Mutating a helical minibinder against a Nitrospina protein

Target, a bacteriophage CI repressor N-terminal domain-containing protein from Nitrospina: MGFTDAFNRIRLETDLQTQEELACFLGIRESSVSGAKKRGRFPTGWAEKVSRHYNLRYEWIMEGHEPKRLVPGMNPAEIQQLMDRFWWALLHGSDAGRTRLKETVESVYREARESK

Starting binder, 66 residues: SEEALRRLIRASEDLRRATNNMKRALEEHGGNIEHEEVQEAFVELLEAMAEVIDEYMEYGRALRAQ

Modelled complex:
């Protein structure tokens, strides 16, 4: 279905998980989003806004046509997933693993700082 | 010790803020990891991560010394 499929793809690649969050992003009322869901179509103007802001191809949002993006990008949900894994590794790892984690983070930080 | 725990809690809060700042930077720039502001947020995130690791290991040492 057009609305459900499009919004599911948006959920996969953005932090817009609920109708309320989508409405807030679009600057519209949540009732407008629920109305579009009932009509079964994802409005083209909404898809264009999501596409520009999240670096997702319009055709991928609306129809699932690859590729998702034309340039390298990362969505905010990926950062949260990485941080959840970081916490898990820190809390459940060995002292040796924690030391290796610190050395890796510091190495990447040093490289990033030197390139600026 | 209580002081080591307080430092760890503070570092954890700093990491949460750095994480949220990285997410906001990505939102503002359409996920563009090459944007200057996104790169700056990434550097700050790395700093916060290093601090949390240090404080967690310090807290562990303090507990073992008891």
């Amino acid at each position: 279905m057009g609305f459900t499929d499009a919004f599911n793809r948006i959920r996969l690649e953005t932090d817009l998980q609920t109708q309320e969050e989508l409405a807030c992003f679009l600057g519209i009322r949540e009732s407008s989003v629920s109305g579009a869901k009932k009509r079964g179509r994802f409005p083209t103007g909404w898809a264009e806004k999501v596409s520009r802001h999240y670096n997702l191809r319009y055709e991928w949002i609306m129809e699932g046509h690859e590729p998702k993006r034309l340039v390298p990008g990362m969505n905010p949900a990926e950062i949260q997933q990485l941080m959840d894994r970081f916490w898990w590794a820190l809390l459940h790892g060995s002292d040796a693993g924690r030391t290796r984690l610190k050395e890796t983070v510091e190495s990447v930080y040093r490289e990033a700082r030197e390139s600026k | 010790s209580e002081e080591a725990l307080r430092r760890l809690i503070r570092a954890s809060e700093d990491l949460r803020r750095a994480t949220n700042n990285m997410k906001r930077a990505l939102e503002e720039h359409g996920g563009n990891i090459e944007h200057e502001e996104v790169q700056e947020a990434f550097v700050e995130l790395l700093e916060a991560m290093a601090e949390v690791i240090d404080e967690y290991m310090e807290y562990g040492r303090a507990l073992r010394a008891q």

The site was a largely helical surface of the target. Binder helix 1 lay against target Pro76, Ile79, Met83, Phe86 and Trp87, and the following loop met target Met74. Helix 2 shared part of that patch and extended over target Leu90, Leu91 and residues from Arg98 to Tyr109.

All structures and effects on binding here were computed, not measured. Each design mutated the incumbent, the best binder so far, and was compared with it.

1. The first design combined p.Leu26Phe and p.Glu40Tyr. Leu26 had rested against target Met74, Pro76 and Ile79, while Glu40 had no steady partner. Predicted binding was much weaker, and the starting binder stayed. The model could not place the mutant reliably, so its contacts offered no explanation.

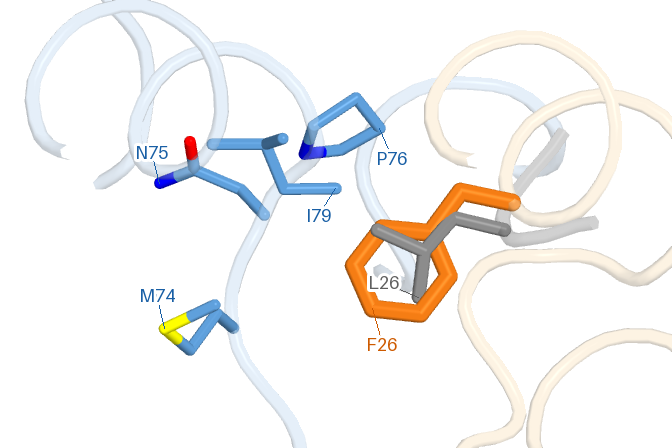
The p.Leu26Phe mutation by target Met74, Pro76 and Ile79, with the old side chain gray, the new one orange and target residues blue. The close-ups each come from a single predicted structure, whose polar contacts are dashed; a bond that most other predictions lack is treated as absent in the text.

2. Next came p.Ile33Leu, at a loop residue touching target Met74, and p.Ala50Leu, where alanine grazed target Val105 and Glu106. The result was expected to be a stronger binder and became the incumbent. Leu33 added target Pro72 and Gly73, and Leu50 settled against Val105, Glu106 and Tyr109. Binder Glu47 also gained a salt bridge to target Arg113. Either leucine may have helped by burying more surface.

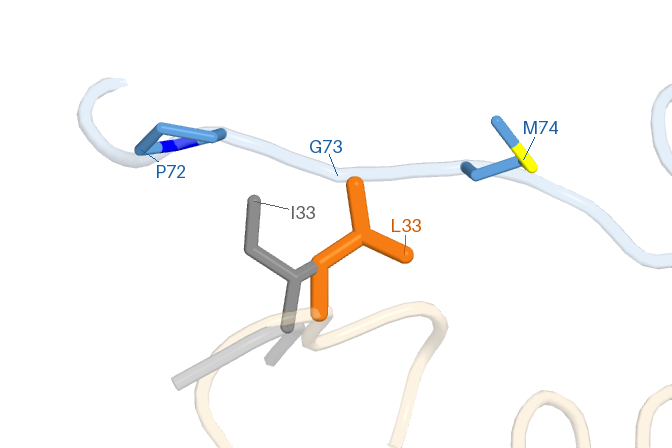
The p.Ile33Leu mutation beside target Pro72, Gly73 and Met74.

3. The mutations p.Leu15Met and p.Val52Ile altered residues that shared target Phe86 and Trp87, with Leu15 also touching Met83. Predicted binding was about the same, so neither was kept. Met15 retained leucine's partners and Ile52 added target Leu90, but binder Ser12 lost Trp87. The patch seemed to tolerate modest hydrophobic swaps.

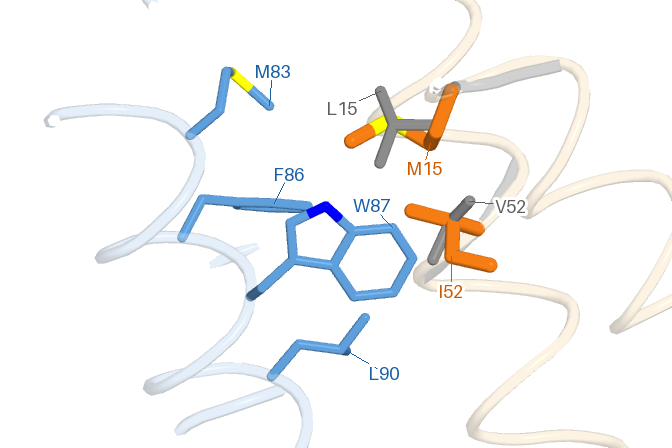
The mutations p.Leu15Met and p.Val52Ile with target Met83, Phe86, Trp87 and Leu90.

4. This design paired p.Leu46Val with p.Tyr56Lys. Leu46 had contacted target Val105, Val108 and Tyr109, and Tyr56 had covered target Leu90, Leu91 and Arg98. A much weaker binder was predicted, and the pair was dropped. The shorter Val46 reached only Tyr109, while Lys56 lost Leu91 and brought a positive charge near Arg98. Lost packing and repulsion probably outweighed the contacts gained elsewhere.

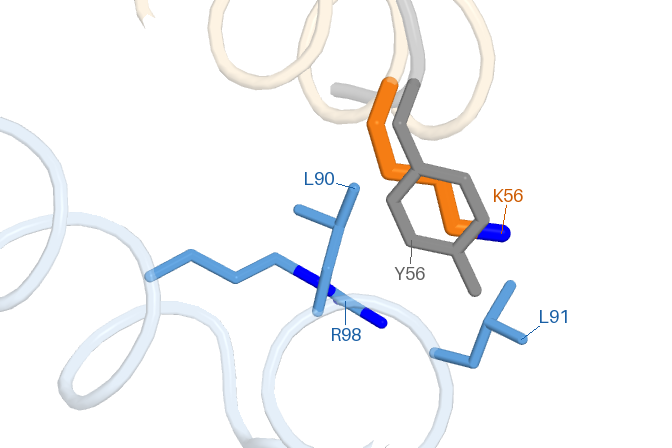
The p.Tyr56Lys mutation near target Leu90, Leu91 and Arg98.

5. With p.Lys23Arg came p.Ile53Val. Lys23 had lain on target Pro76 and Ile79 and hydrogen-bonded to Gln80; Ile53 had sat among target Phe86, Leu90, Leu101 and Lys102. Predicted binding was weaker, leaving the incumbent in place. Arg23 kept only Pro76, and Val53, one carbon smaller, lost Leu101 and Lys102. Either loss could have been responsible.

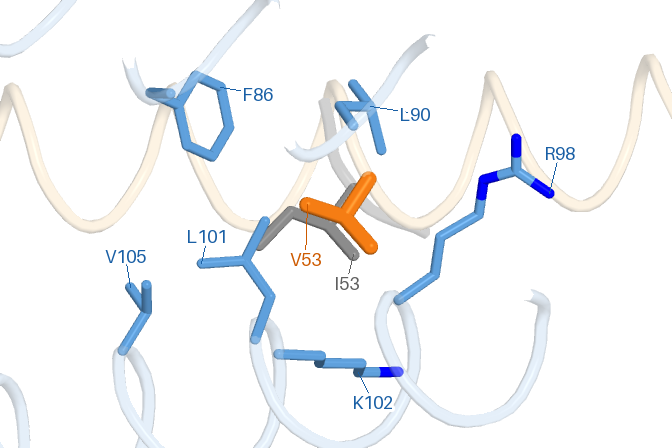
The p.Ile53Val mutation among target Phe86, Leu90, Leu101 and Lys102.

6. The mutations p.Glu40Asp and p.Gly60Leu changed helix 2 residues that lacked steady target contacts. This design was expected to bind more strongly and took over as incumbent. Asp40 formed a salt bridge with target Lys116, and Leu60 leaned on target Arg98. Binder Arg64 gained a bridge to target Asp95, although Glu47 lost its bridge to Arg113. Engaging the edges of the site may have helped, and leucine also favors a helix more than glycine does.

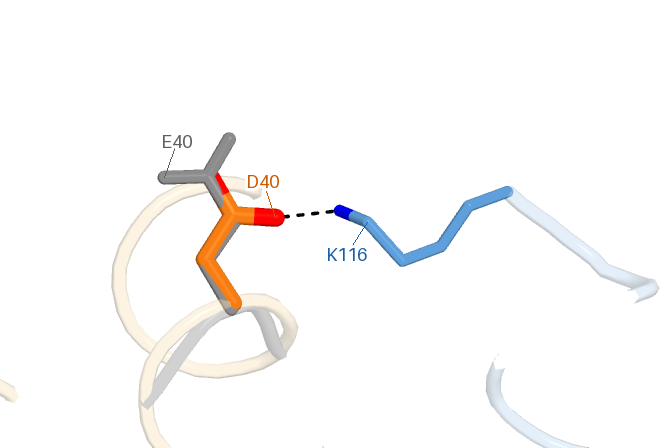
The p.Glu40Asp mutation beside target Lys116.

7. Here p.Thr19Leu replaced a residue touching target Met83, and p.Ile53Trp the one nestled among target Phe86, Leu90, Leu101 and Lys102. The design was predicted to be a weaker binder and was set aside. Leu19 added target Ile79. Trp53 gained packing and a backbone hydrogen bond with target Arg98, but left Phe86 and Leu101. Together with design 5, this suggested a pocket sized for isoleucine.

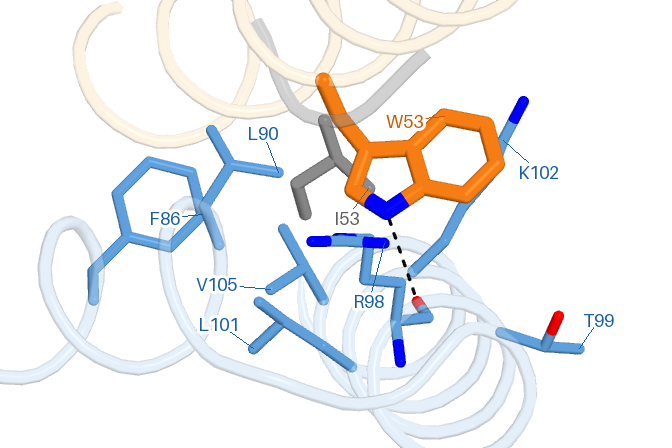
The p.Ile53Trp mutation with target Phe86, Leu90, Arg98, Leu101 and Lys102.

8. The next pair was p.Leu15Phe and p.Asn32Gln. Leu15 had touched target Met83, Phe86 and Trp87, while loop residue Asn32 only brushed target Asn55, Val71 and Pro72. Predicted binding hardly moved, and the incumbent stayed. Phe15 kept the same partners and Gln32 had no steady ones. Position 15 again appeared to accept another hydrophobic shape without benefit.

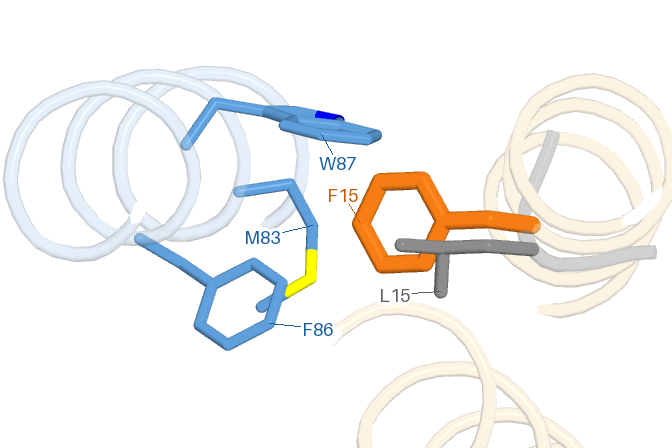
The p.Leu15Phe mutation against target Met83, Phe86 and Trp87.

9. This design carried p.Gly31Ala and p.Glu47Gln. Gly31 had shared a backbone hydrogen bond with target Met74, and Glu47 had both packed against and hydrogen-bonded to target Tyr109. It was expected to bind about as well as the incumbent and was not adopted. Ala31 preserved the backbone bond. Gln47 kept the packing without its hydrogen bond, which suggested that this bond contributed little.

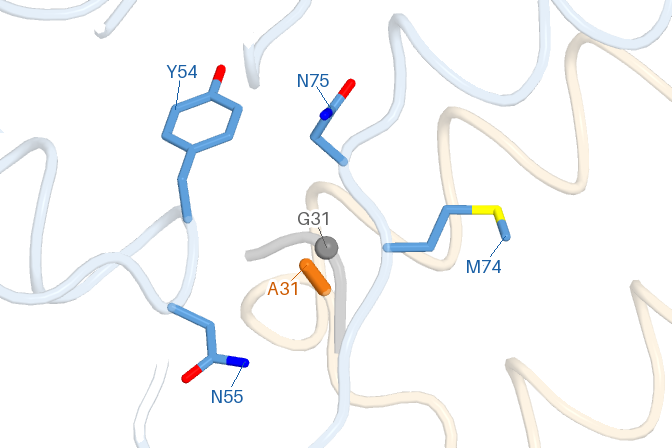
The p.Gly31Ala mutation near target Met74 and Asn75.

10. The mutations p.Leu45Phe and p.Val52Phe put rings where leucine had met target Met83 and valine target Trp87. Predicted binding was far weaker, and both were discarded. Phe45 still touched Met83, and Phe52 added target Phe86 and Leu90. However, binder Ser12, Phe42 and Met49 lost target Trp87, Ala112 and Met83, respectively. The extra bulk may have displaced neighboring residues.

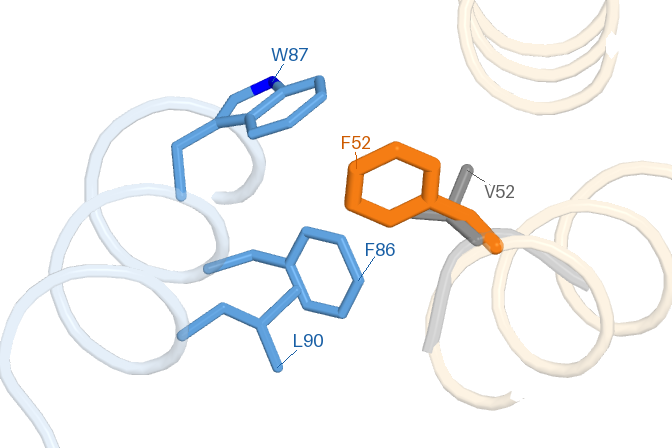
The p.Val52Phe mutation against target Phe86, Trp87 and Leu90.

11. Then p.Lys23Met was combined with p.Val43Ile. Lys23 had contacted target Pro76, Ile79 and Gln80, and Val43 target Tyr109 and Ala112. Predicted binding was stronger, making this the incumbent. Met23 kept Pro76 and Ile79 but gave up the hydrogen bond to Gln80. Ile43 extended to target Arg113 and Lys116, and binder Glu47 regained its bridge to Arg113. An uncharged chain on a nonpolar patch, isoleucine's longer reach, or both could explain the gain.

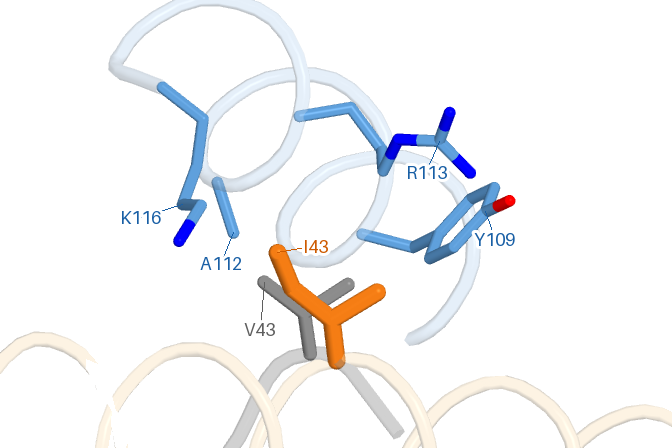
The p.Val43Ile mutation with target Tyr109, Ala112, Arg113 and Lys116.

12. The mutations p.Glu27Asp and p.Gln39Lys affected a glutamate resting on target Pro76 and a glutamine skimming target Lys116. No real change in binding was predicted, and neither was retained. Asp27 only grazed Pro76, Lys39 found no steady partner, and the backbone of binder Gly30 gained a hydrogen bond to target Arg69. Both mutated positions seemed peripheral.

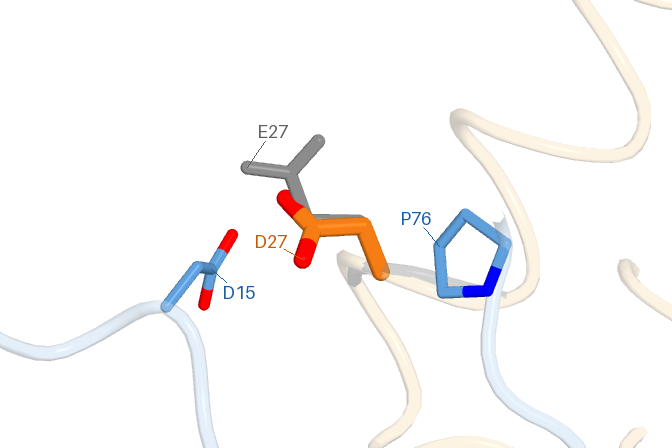
The p.Glu27Asp mutation near target Asp15 and Pro76, with the old binder laid onto the new pose.

13. This design joined p.Leu50Phe to p.Arg64Pro. Leu50 had packed against target Val105, Glu106 and Tyr109; Arg64 had bridged to target Asp95, close to the like-charged Arg98. It was expected to be a weaker binder and went no further. Phe50 traded Val105 and Tyr109 for target Lys102, Pro64 made no steady contact, and binder Glu47 lost its salt bridge. Poorer packing, lost charge pairs or proline's disruption of the helix end might each have contributed.

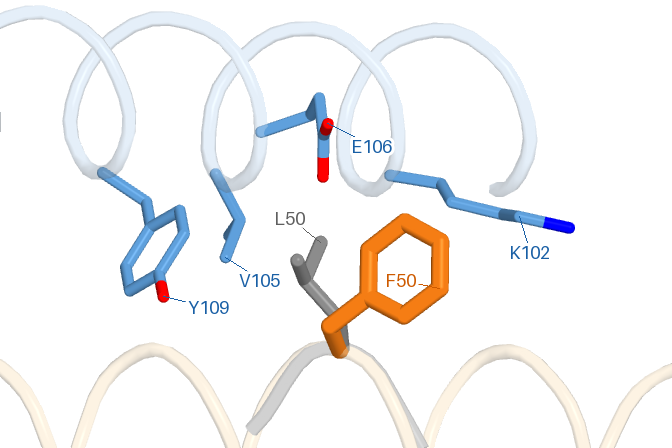
The p.Leu50Phe mutation with target Lys102, Val105, Glu106 and Tyr109.

14. Alongside p.Glu36Tyr, at a residue in glancing contact with target Lys116, p.Leu46Phe replaced the leucine on target Val108 and Tyr109. Predicted binding weakened, so the incumbent remained. Both new residues kept the old partners, but binder Phe42 lost Val108 and Ile43 lost target Ala112. The ring at 46 may have crowded its neighbors, where valine had seemed too short.

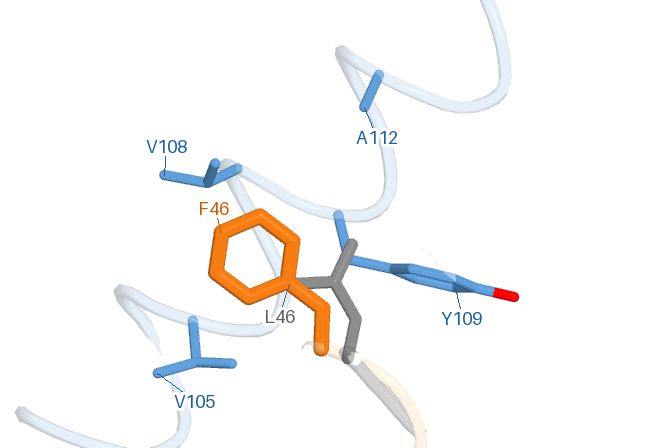
The p.Leu46Phe mutation with target Val105, Val108, Tyr109 and Ala112.

15. The mutation p.Leu26Phe was paired with p.Val52Arg. Leu26 had touched target Met74, Pro76 and Ile79, and Val52 target Trp87. A far weaker binder was expected, and it was not carried forward. Phe26 lost Pro76, and binder Leu33 lost Met74. Arg52 lay against Trp87 and target Leu90, placing a charge on a hydrophobic patch. Phe26 had also appeared in design 1 and may have fitted poorly, but it was never tested alone.

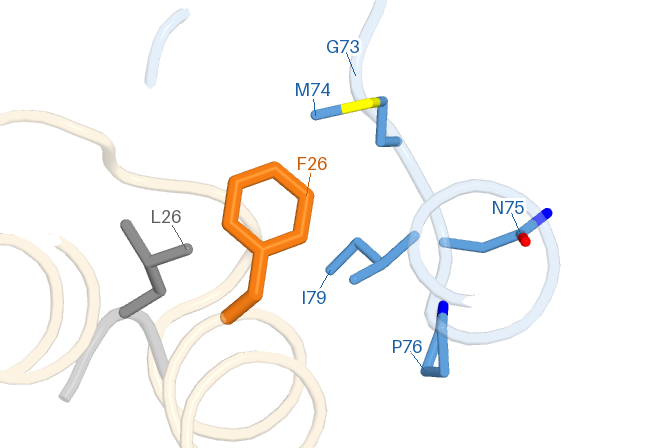
The p.Leu26Phe mutation beside target Met74, Pro76 and Ile79.

16. The mutations p.Val52Phe and p.Asp54Asn changed the valine on target Trp87 and the aspartate bridged to target Lys102. Predicted binding was much weaker, and the incumbent stood. Phe52 added target Phe86 and Leu90, while Asn54 reduced the salt bridge to a hydrogen bond. Recalling design 10, the ring was probably too bulky despite its extra contacts, though the lost charge may also have mattered.

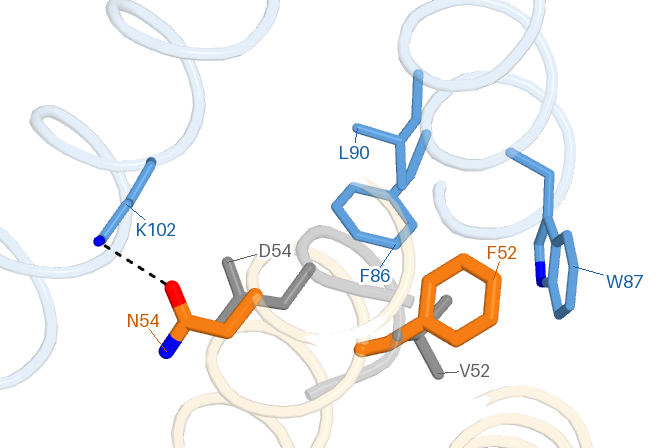
The mutations p.Val52Phe and p.Asp54Asn with target Phe86, Trp87, Leu90 and Lys102.

Design 11 was the best overall, with a confidently modelled interface and much stronger predicted binding than the start. It carried p.Lys23Met, p.Ile33Leu, p.Glu40Asp, p.Val43Ile, p.Ala50Leu and p.Gly60Leu.

Final binder: SEEALRRLIRASEDLRRATNNMMRALEEHGGNLEHEEVQDAFIELLEAMLEVIDEYMEYLRALRAQ

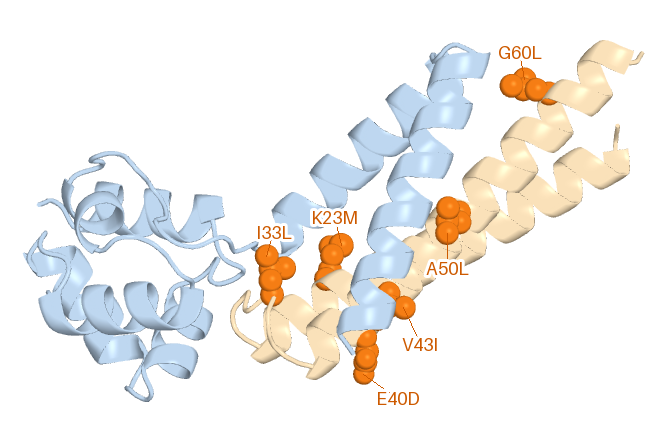
The final complex, with the target pale blue, the binder pale orange and side chains that differ from the start as orange spheres.

Because mutations came in pairs, individual contributions remained inferences. At the core, the predictions favored closely fitted hydrophobic side chains: binder Leu26 on target Met74, Pro76 and Ile79, Leu46 on Val108 and Tyr109, Val52 or isoleucine on Trp87, Ile53 between Phe86 and Leu101, and Tyr56 over Leu90 and Leu91. Binder position 15 accepted leucine, methionine or phenylalanine. Around that core, they favored nonpolar residues at binder positions 23, 33, 43, 50 and 60, and acidic ones at 40 and 54, facing target Lys116 and Lys102.

The predictions argued against aromatic rings at binder positions 26, 46, 50, 52 and 53, shortening Leu46 or Ile53, positive charge at 52 or 56, and proline at 64.